Researcher: The target is profilin from Entamoeba: MSVIWEEPIYRFVVGPHKGNGGAICGNDGGVWGRSETLDISFEEARACSRIFYHPTTALPFSLSGVSFEVKSISEDETVNWITAKSPKYKCGCTLVETGTGYVIGYYDSPITEEENLKATLQLARHVTERGY

The starting nanobody, numbered sequentially like the target, is: QVQLQESGGGLVQAGDSLRLSCTTSGSTSSIYAVGWFRQAPGEEREFGASINIYGGTNYADSVKGRFTISRDNAKNTVYLQMNSLKAEDTAVYYCAATRNVFTRVEEFYQYWGQGTQVTVSS

Co-folded model of the target and the binder:
């Protein structure tokens, strides 16, 4: 994993304690960077990218084999972020679309959904500003 | 190789407090979190609490507000302070360690202690 992709995950999400892990992914299932503690397969990353095309019919998806269900989507003119919760483990994640992919923020209590969403949006903005 | 050793279990009365300790040793640099699990007789082992390398804590609903997990890095020890103990807290308590962010998922814990018995009489 490249430092260019891993460093922003730690700077915006993990280091400020607004998420326990994260990832930066391409729309084709490429995992460009991730925190060491969050393992995401190619198939899982590819499935996540498809949620942005069909968020109202989104099936459960997984990260490291842990199932998540979509809870909320952005209500602006475009769908650009999604929140989800694991029904079994009560942890959550935020997915935010970028220009060429998307980013993931993962959290568990005491980190809140709102904190994780804000931090994951900042990560996505950082990635988009660099042309991705 | 990571080794974990629990201590501090015993017999107490309902309403009492008890502090469990979990000492870690070996190649601990890869460990993301230490957790406490418990198993009552005839029941499945269940998650109790966890603390990660950043000090973040998580609790099962059944112990939230009564149990507190903490860490002393100088002693390589994780503590579980158990207050207002109830008969249903009677169980073998295991500490365990994981490299994975999913700290409630028992299957992701690779290293386990032998367990310490906590018995709460009414």
């Amino acid at each position: 994993m490249s430092v260019i992709w891993e460093e922003p995950i730690y700077r915006f999400v993990v280091g400020p304690h607004k998420g326990n892990g994260g990832a930066i992914c391409g729309n084709d299932g490429g995992v460009w960077g991730r925190s060491e503690t969050l393992d995401i397969s190619f198939e899982e990353a590819r499935a996540c990218s498809r949620i942005f095309y069909h968020p109202t019919t989104a099936l459960p998806f997984s990260l490291s084999g842990v199932s998540f269900e979509v809870k909320s989507i952005s209500e602006d003119e475009t769908v650009n972020w999604i929140t989800a919760k694991s029904p079994k483990y009560k942890c959550g994640c935020t997915l935010v679309e970028t220009g060429t992919g998307y980013v993931i923020g993962y959290y568990d209590s005491p980190i809140t959904e709102e904190e994780n969403l804000k931090a994951t949006l900042q990560l996505a903005r950082h990635v988009t500003e660099r042309g991705y | 190789q990571v080794q974990l050793q629990e201590s501090g279990g015993g017999l107490v009365q309902a309403g009492d407090s008890l502090r469990l300790s979990c000492t870690t040793s070996g190649s601990t640099s890869s460990i993301y979190a230490v957790g406490w699990f418990r198993q009552a007789p005839g029941e499945e082992r269940e998650f109790g609490a966890s603390i990660n390398i950043y000090g973040g804590t998580n609790y099962a609903d059944s112990v939230k507000g009564r149990f507190t997990i903490s860490r002393d890095n100088a002693k390589n020890t994780v503590y579980l302070q158990m207050n207002s103990l109830k008969a249903e807290d009677t169980a073998v308590y295991y500490c365990a360690a994981t490299r994975n962010v999913f700290t409630r998922v028992e299957e992701f814990y690779q290293y386990w202690g032998q367990g310490t018995q906590v018995t709460v009489s009414s």

Modeller: Every structure and binding outcome here is a computed prediction, not a measurement.

Researcher: Is binding worse or better with N52K, R99D, T103V and R104Q together?

Modeller: Better, as predicted, so this becomes the baseline. Binder Asn52 in CDR2 only grazes target Asn20, whereas the longer, positive Lys52 forms a salt bridge with target Asp108. In CDR3, Gln104 still rests against target Tyr89, adds contact with Lys90, and hydrogen bonds to the backbone of Lys90 instead of Tyr89. Binder positions 99 and 103 stay peripheral. Binder Tyr54, Asn58 and Phe102 lose interactions with target Val14, Ser109 and Cys91, respectively. The salt bridge plausibly helps, but no substitution can be credited alone.

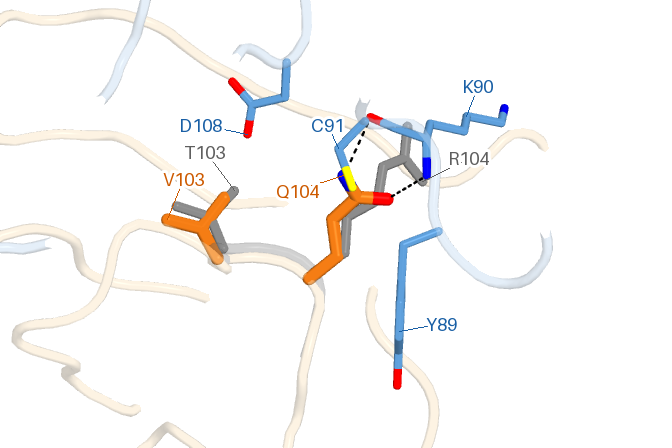
R104Q and T103V near target Tyr89, Lys90 and Asp108, with old side chains gray, new ones orange and target residues blue. In every panel, a dashed line is a polar contact in that particular model; the text follows the consensus of the predictions, so the two can differ.

Researcher: Is N100D likely to harm binding?

Modeller: Yes, severely, the prediction says, so the baseline stays. Binder Asn100 only brushes target Thr37, yet with aspartate no reliable binding pose emerges. So faint a contact doesn't explain the loss.

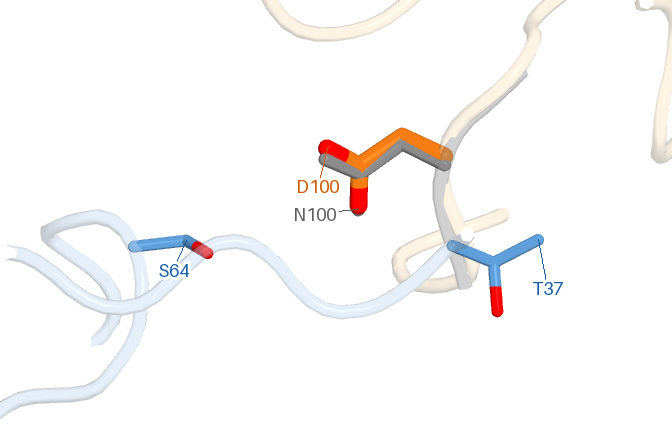
N100D overlaid on the earlier pose, near target Thr37 and Ser64.

Researcher: Characterise the effect of T57Q.

Modeller: Neutral: predicted binding is about the same, and Thr57 stays. This CDR2 threonine skims target Ser109 and Pro110, and glutamine skims only Ser109, so probably neither contributes much.

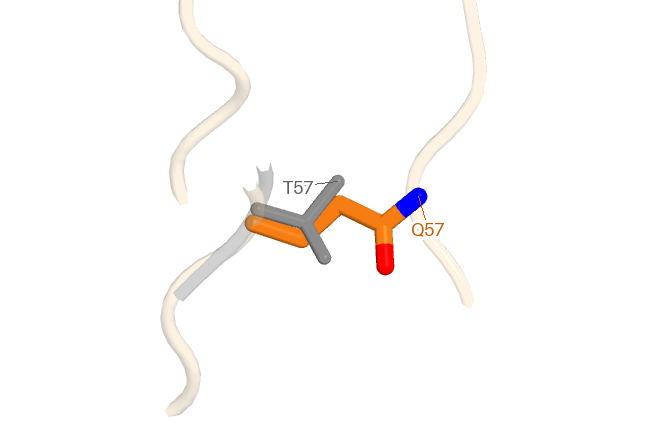
T57Q, with no target residue close enough to draw.

Researcher: Does V105Y bind more tightly or more loosely than the baseline?

Modeller: Far more loosely, by prediction, so Val105 stays. That CDR3 valine sits against target Tyr89, while the tyrosine design has no dependable pose. The space may be too small for a ring.

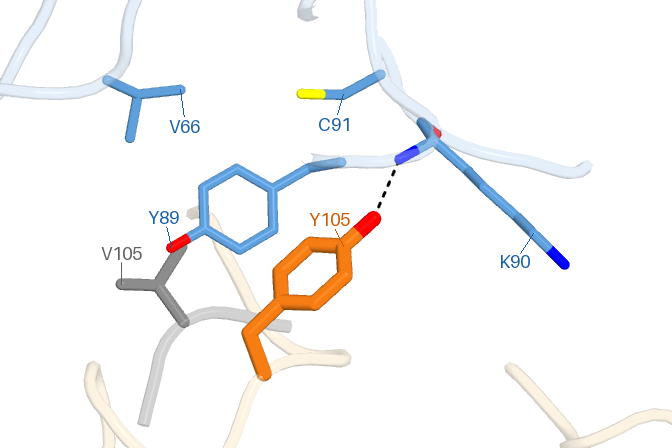
V105Y near target Val66, Tyr89 and Lys90.

Researcher: How's binding affected by Y32F?

Modeller: Hardly at all in the prediction, and the baseline keeps Tyr32. This CDR1 ring lies against target Thr37; phenylalanine preserves that contact and also meets target Asn20, as does binder Lys52. The hydroxyl appears dispensable.

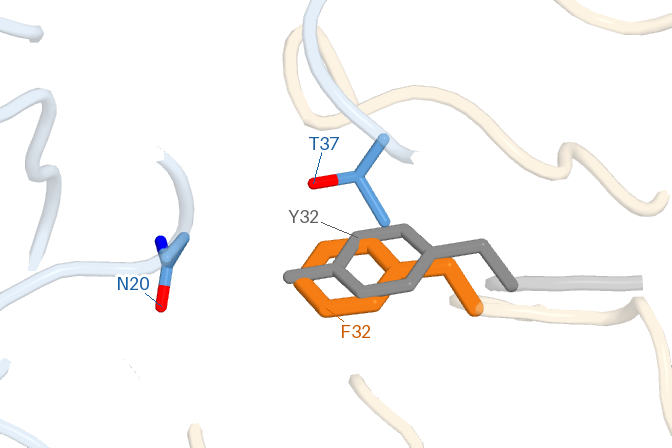
Y32F beside target Asn20 and Thr37.

Researcher: Is binding worse or better with N100D plus F108K?

Modeller: It is predicted to be better, and both join the baseline. Binder Phe108 simply leans on target Ser64; Lys108 also hydrogen bonds to its side chain and backbone, which phenylalanine's ring cannot do. Binder Asp100 only grazes target Thr37 and Ser64. Since N100D alone does badly, F108K accounts for the turnaround, perhaps through those bonds or by balancing the charge. Whether Asp100 now helps is unknown.

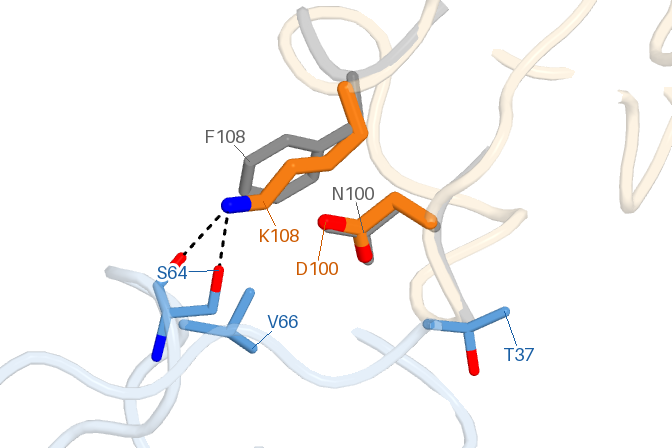
F108K and N100D near target Thr37, Ser64 and Val66.

Researcher: Are N58H and Q104L likely to be harmful?

Modeller: Yes, predicted binding falls sharply, and neither is kept. Binder His58 turns asparagine's faint touches into packing against target Asp108 and Ser109, with a hydrogen bond to Asp108. Binder Leu104 still contacts target Tyr89 and Lys90 but loses glutamine's bond to the Lys90 backbone. That loss may outweigh the gains, or histidine may fit poorly.

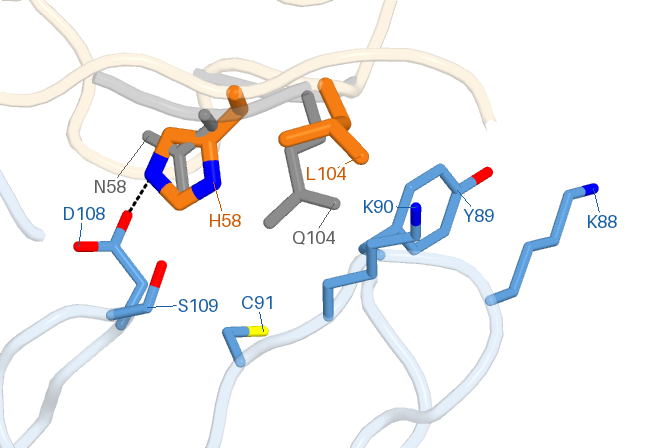
Q104L and N58H near target Tyr89, Lys90, Asp108 and Ser109.

Researcher: Characterise the combination Y32G, Y54P, Y59L and F102P.

Modeller: Strongly unfavourable for predicted binding; the baseline stands. No convincing pose remains. Binder Tyr54 and Tyr59 have no steady contacts to lose, but Tyr32 meets target Thr37, and Phe102 nestles among target Leu38, Leu63, Ser64, Val66, Phe68 and Tyr106. Removing both rings probably costs packing, and prolines may distort the loops.

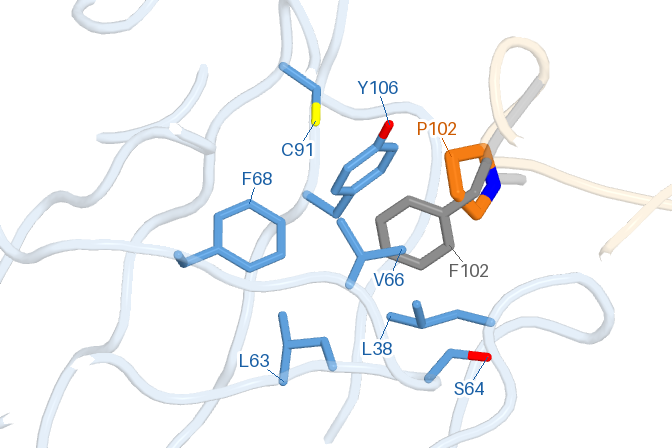
F102P overlaid on the earlier pose, among target Leu38, Leu63, Phe68 and Tyr106.

Researcher: With Y32K, V101I, V103I and V105T, is binding tighter or looser?

Modeller: Much looser, as modelled, so none carries forward. The design has no trustworthy pose. In the baseline, binder Val101 fits against target Asn20, Thr37, Leu38 and Tyr106, with a backbone-to-backbone hydrogen bond to Thr37. Isoleucine might crowd that spot, while polar binder Lys32 and Thr105 might pack less well against target Thr37 and Tyr89. Binder Val103 is marginal, but these effects cannot be separated.

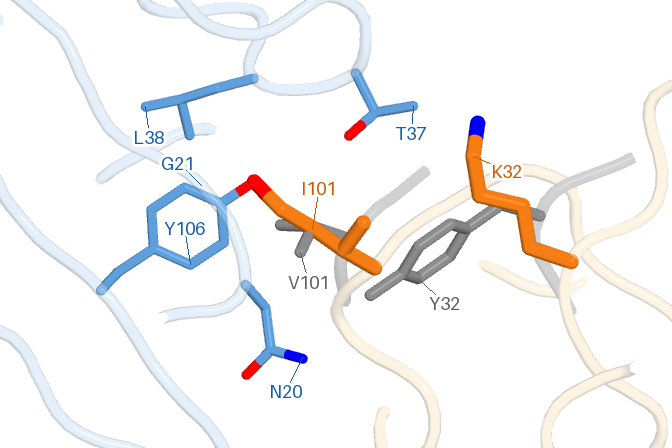
V101I and Y32K near target Asn20, Thr37, Leu38 and Tyr106.

Researcher: How's binding affected by K52N, D100S, V103T and Q104G?

Modeller: Very negatively, by prediction, leaving the baseline unchanged. Binder Asn52 forfeits the salt bridge to target Asp108, and Gly104 loses the hold on target Lys90 and scarcely reaches Tyr89. Binder positions 100 and 103 remain peripheral. New hydrogen bonds, from binder Tyr32 to target Asn20 and the binder's Val101 backbone to target Tyr106, apparently cannot compensate.

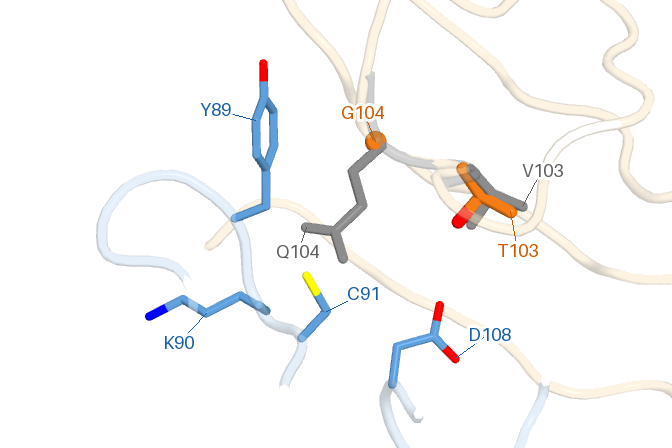
Q104G and V103T near target Tyr89, Lys90 and Asp108.

Researcher: Is binding worse or better with Y32D, K52L, N58F and F102L?

Modeller: Far worse in the prediction, so all are dropped. No clear pose emerges. Binder Asn58 has little contact to lose, but the other substitutions remove the ring beside target Thr37, the charge facing target Asp108, and the ring in the hydrophobic pocket. Any could matter.

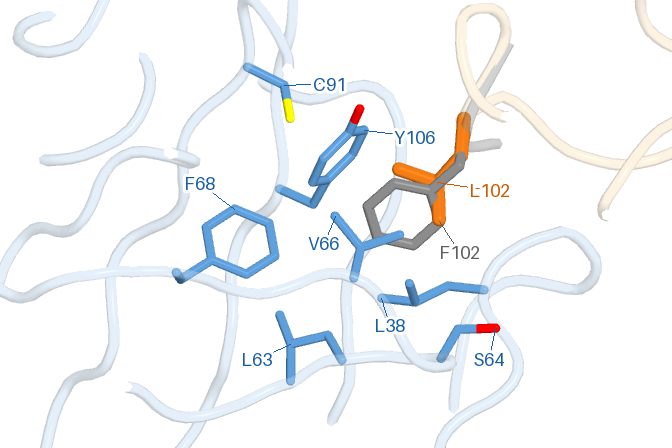
F102L overlaid on the earlier pose, among target Leu38, Val66, Phe68 and Tyr106.

Researcher: Is Y54D likely to be harmful?

Modeller: No, it is predicted to be beneficial and enters the baseline. Binder Tyr54 in CDR2 has no steady contact, while Asp54 just reaches target His17. A small acidic group may suit that histidine, but such slight contact doesn't establish why.

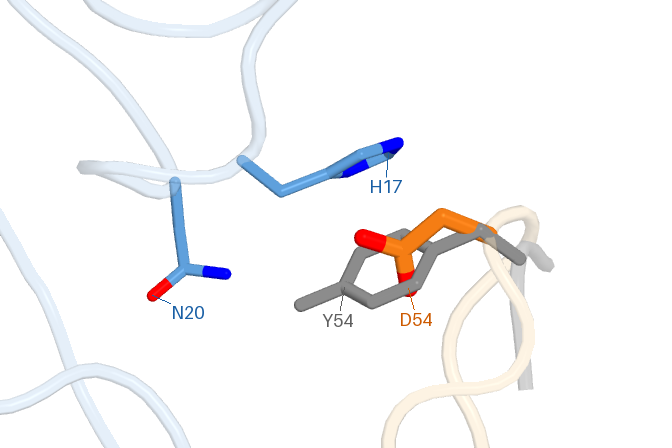
Y54D near target His17 and Asn20.

Researcher: Characterise Y32F, N58V, D100E and V101D together.

Modeller: Highly unfavourable for computed binding, so the baseline holds. The pose becomes uncertain. Y32F alone is neutral on an earlier baseline, and binder positions 58 and 100 make little contact. Suspicion falls on binder Asp101, which would put charge against target Leu38 and Tyr106, although position 100 can be sensitive too.

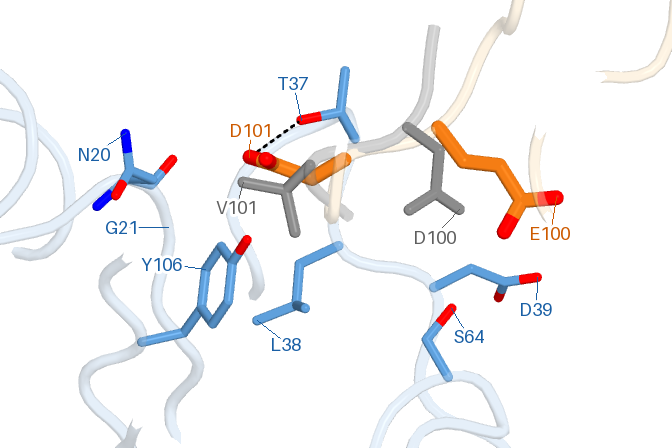
V101D and D100E near target Thr37, Leu38, Ser64 and Tyr106.

Researcher: Does the design with Y32H and N58S bind more tightly or more loosely?

Modeller: Much more loosely, the prediction says, and neither is adopted. Binder His32 loses steady contact with target Thr37, while Ser58, like asparagine, only skims target Asp108 and Ser109. Binder Lys52 also loses a hydrogen bond to the target's Ser109 backbone. The smaller, more polar ring is a plausible cause, though not isolated.

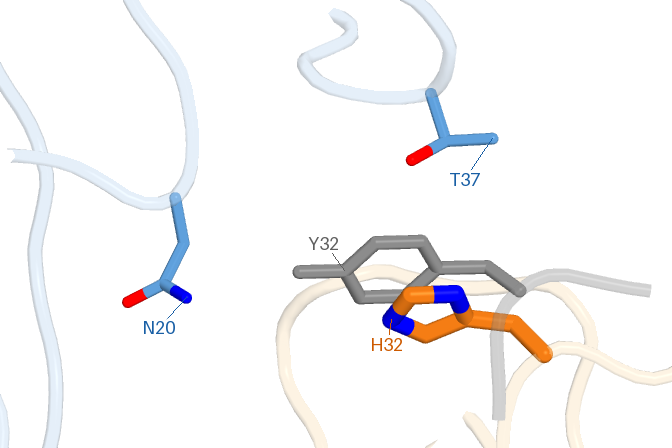
Y32H beside target Asn20 and Thr37.

Researcher: How's binding affected by F102P alone?

Modeller: Predicted binding suffers greatly, so Phe102 stays. This substitution by itself leaves no reliable pose. Proline probably cannot fill the pocket lined by target Leu38, Leu63, Val66, Phe68 and Tyr106, and may also bend CDR3.

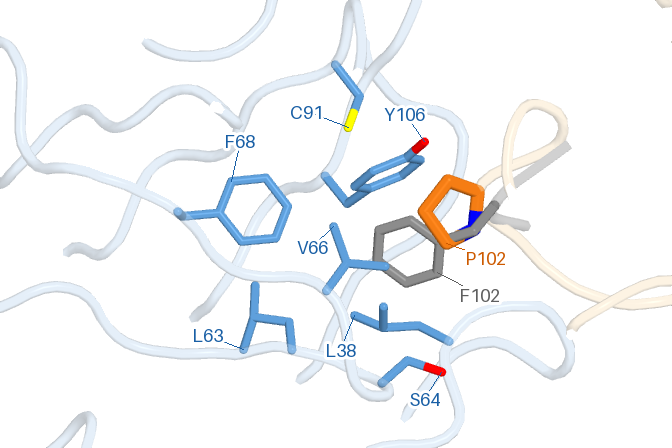
F102P among target Leu38, Leu63, Val66, Phe68 and Tyr106.

Researcher: Is binding worse or better with Y32D alone?

Modeller: Far worse, as computed, so Tyr32 stays. Aspartate holds no steady contact where the ring meets target Thr37. Binder Val101 loses its packing against Thr37 and trades their backbone-to-backbone bond for another hydrogen bond, while binder Phe102 loses target Phe68. With phenylalanine tolerated, this suggests a largely nonpolar ring here helps seat CDR3.

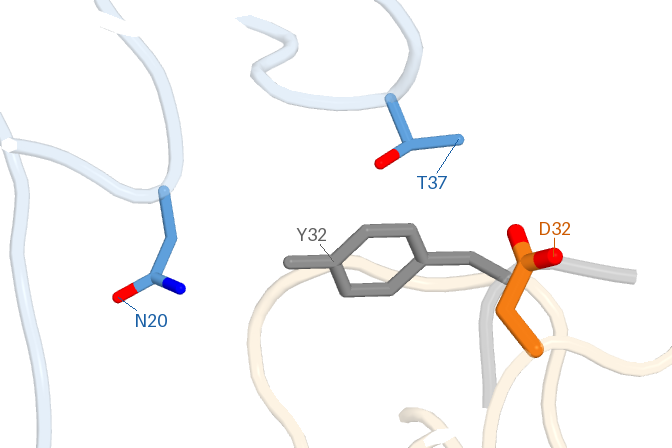
Y32D beside target Asn20 and Thr37.

Researcher: Which design is best overall?

Modeller: The one carrying N52K, Y54D, R99D, N100D, T103V, R104Q and F108K, with a confidently modelled interface and far better predicted binding than the start: QVQLQESGGGLVQAGDSLRLSCTTSGSTSSIYAVGWFRQAPGEEREFGASIKIDGGTNYADSVKGRFTISRDNAKNTVYLQMNSLKAEDTAVYYCAATDDVFVQVEEKYQYWGQGTQVTVSS

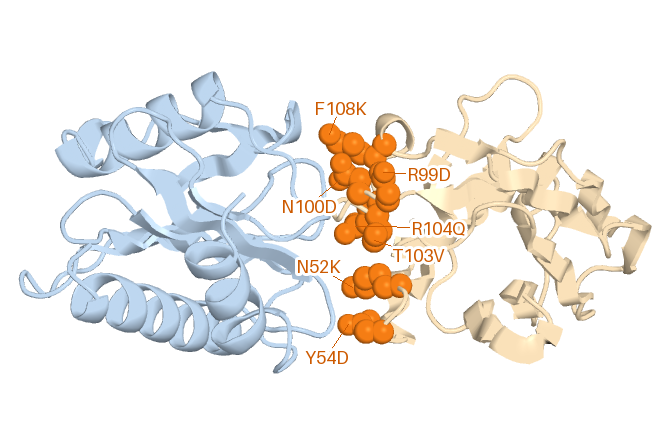
The final complex, target pale blue and binder pale orange, with side chains that differ from the start as orange spheres.

Researcher: What does this target want from a binder?

Modeller: The predictions favour a hydrophobic CDR3 centre: Phe102 in the target's pocket, Val101 against target Thr37 and Leu38, and compact Val105 against target Tyr89, supported by tyrosine or phenylalanine at binder position 32.

Around it they favour matched polar partners: binder Lys52 with target Asp108, binder Gln104 and framework Asp61 with target Lys90, and binder Lys108 with target Ser64. Aspartate is also preferred to tyrosine at binder position 54.

In the binder, they argue against Pro102, Tyr105, Asp32, and Asp100 without Lys108. Less certainly, since the substitutions come in groups, they also discourage charge at 101 and giving up Lys52 or Gln104.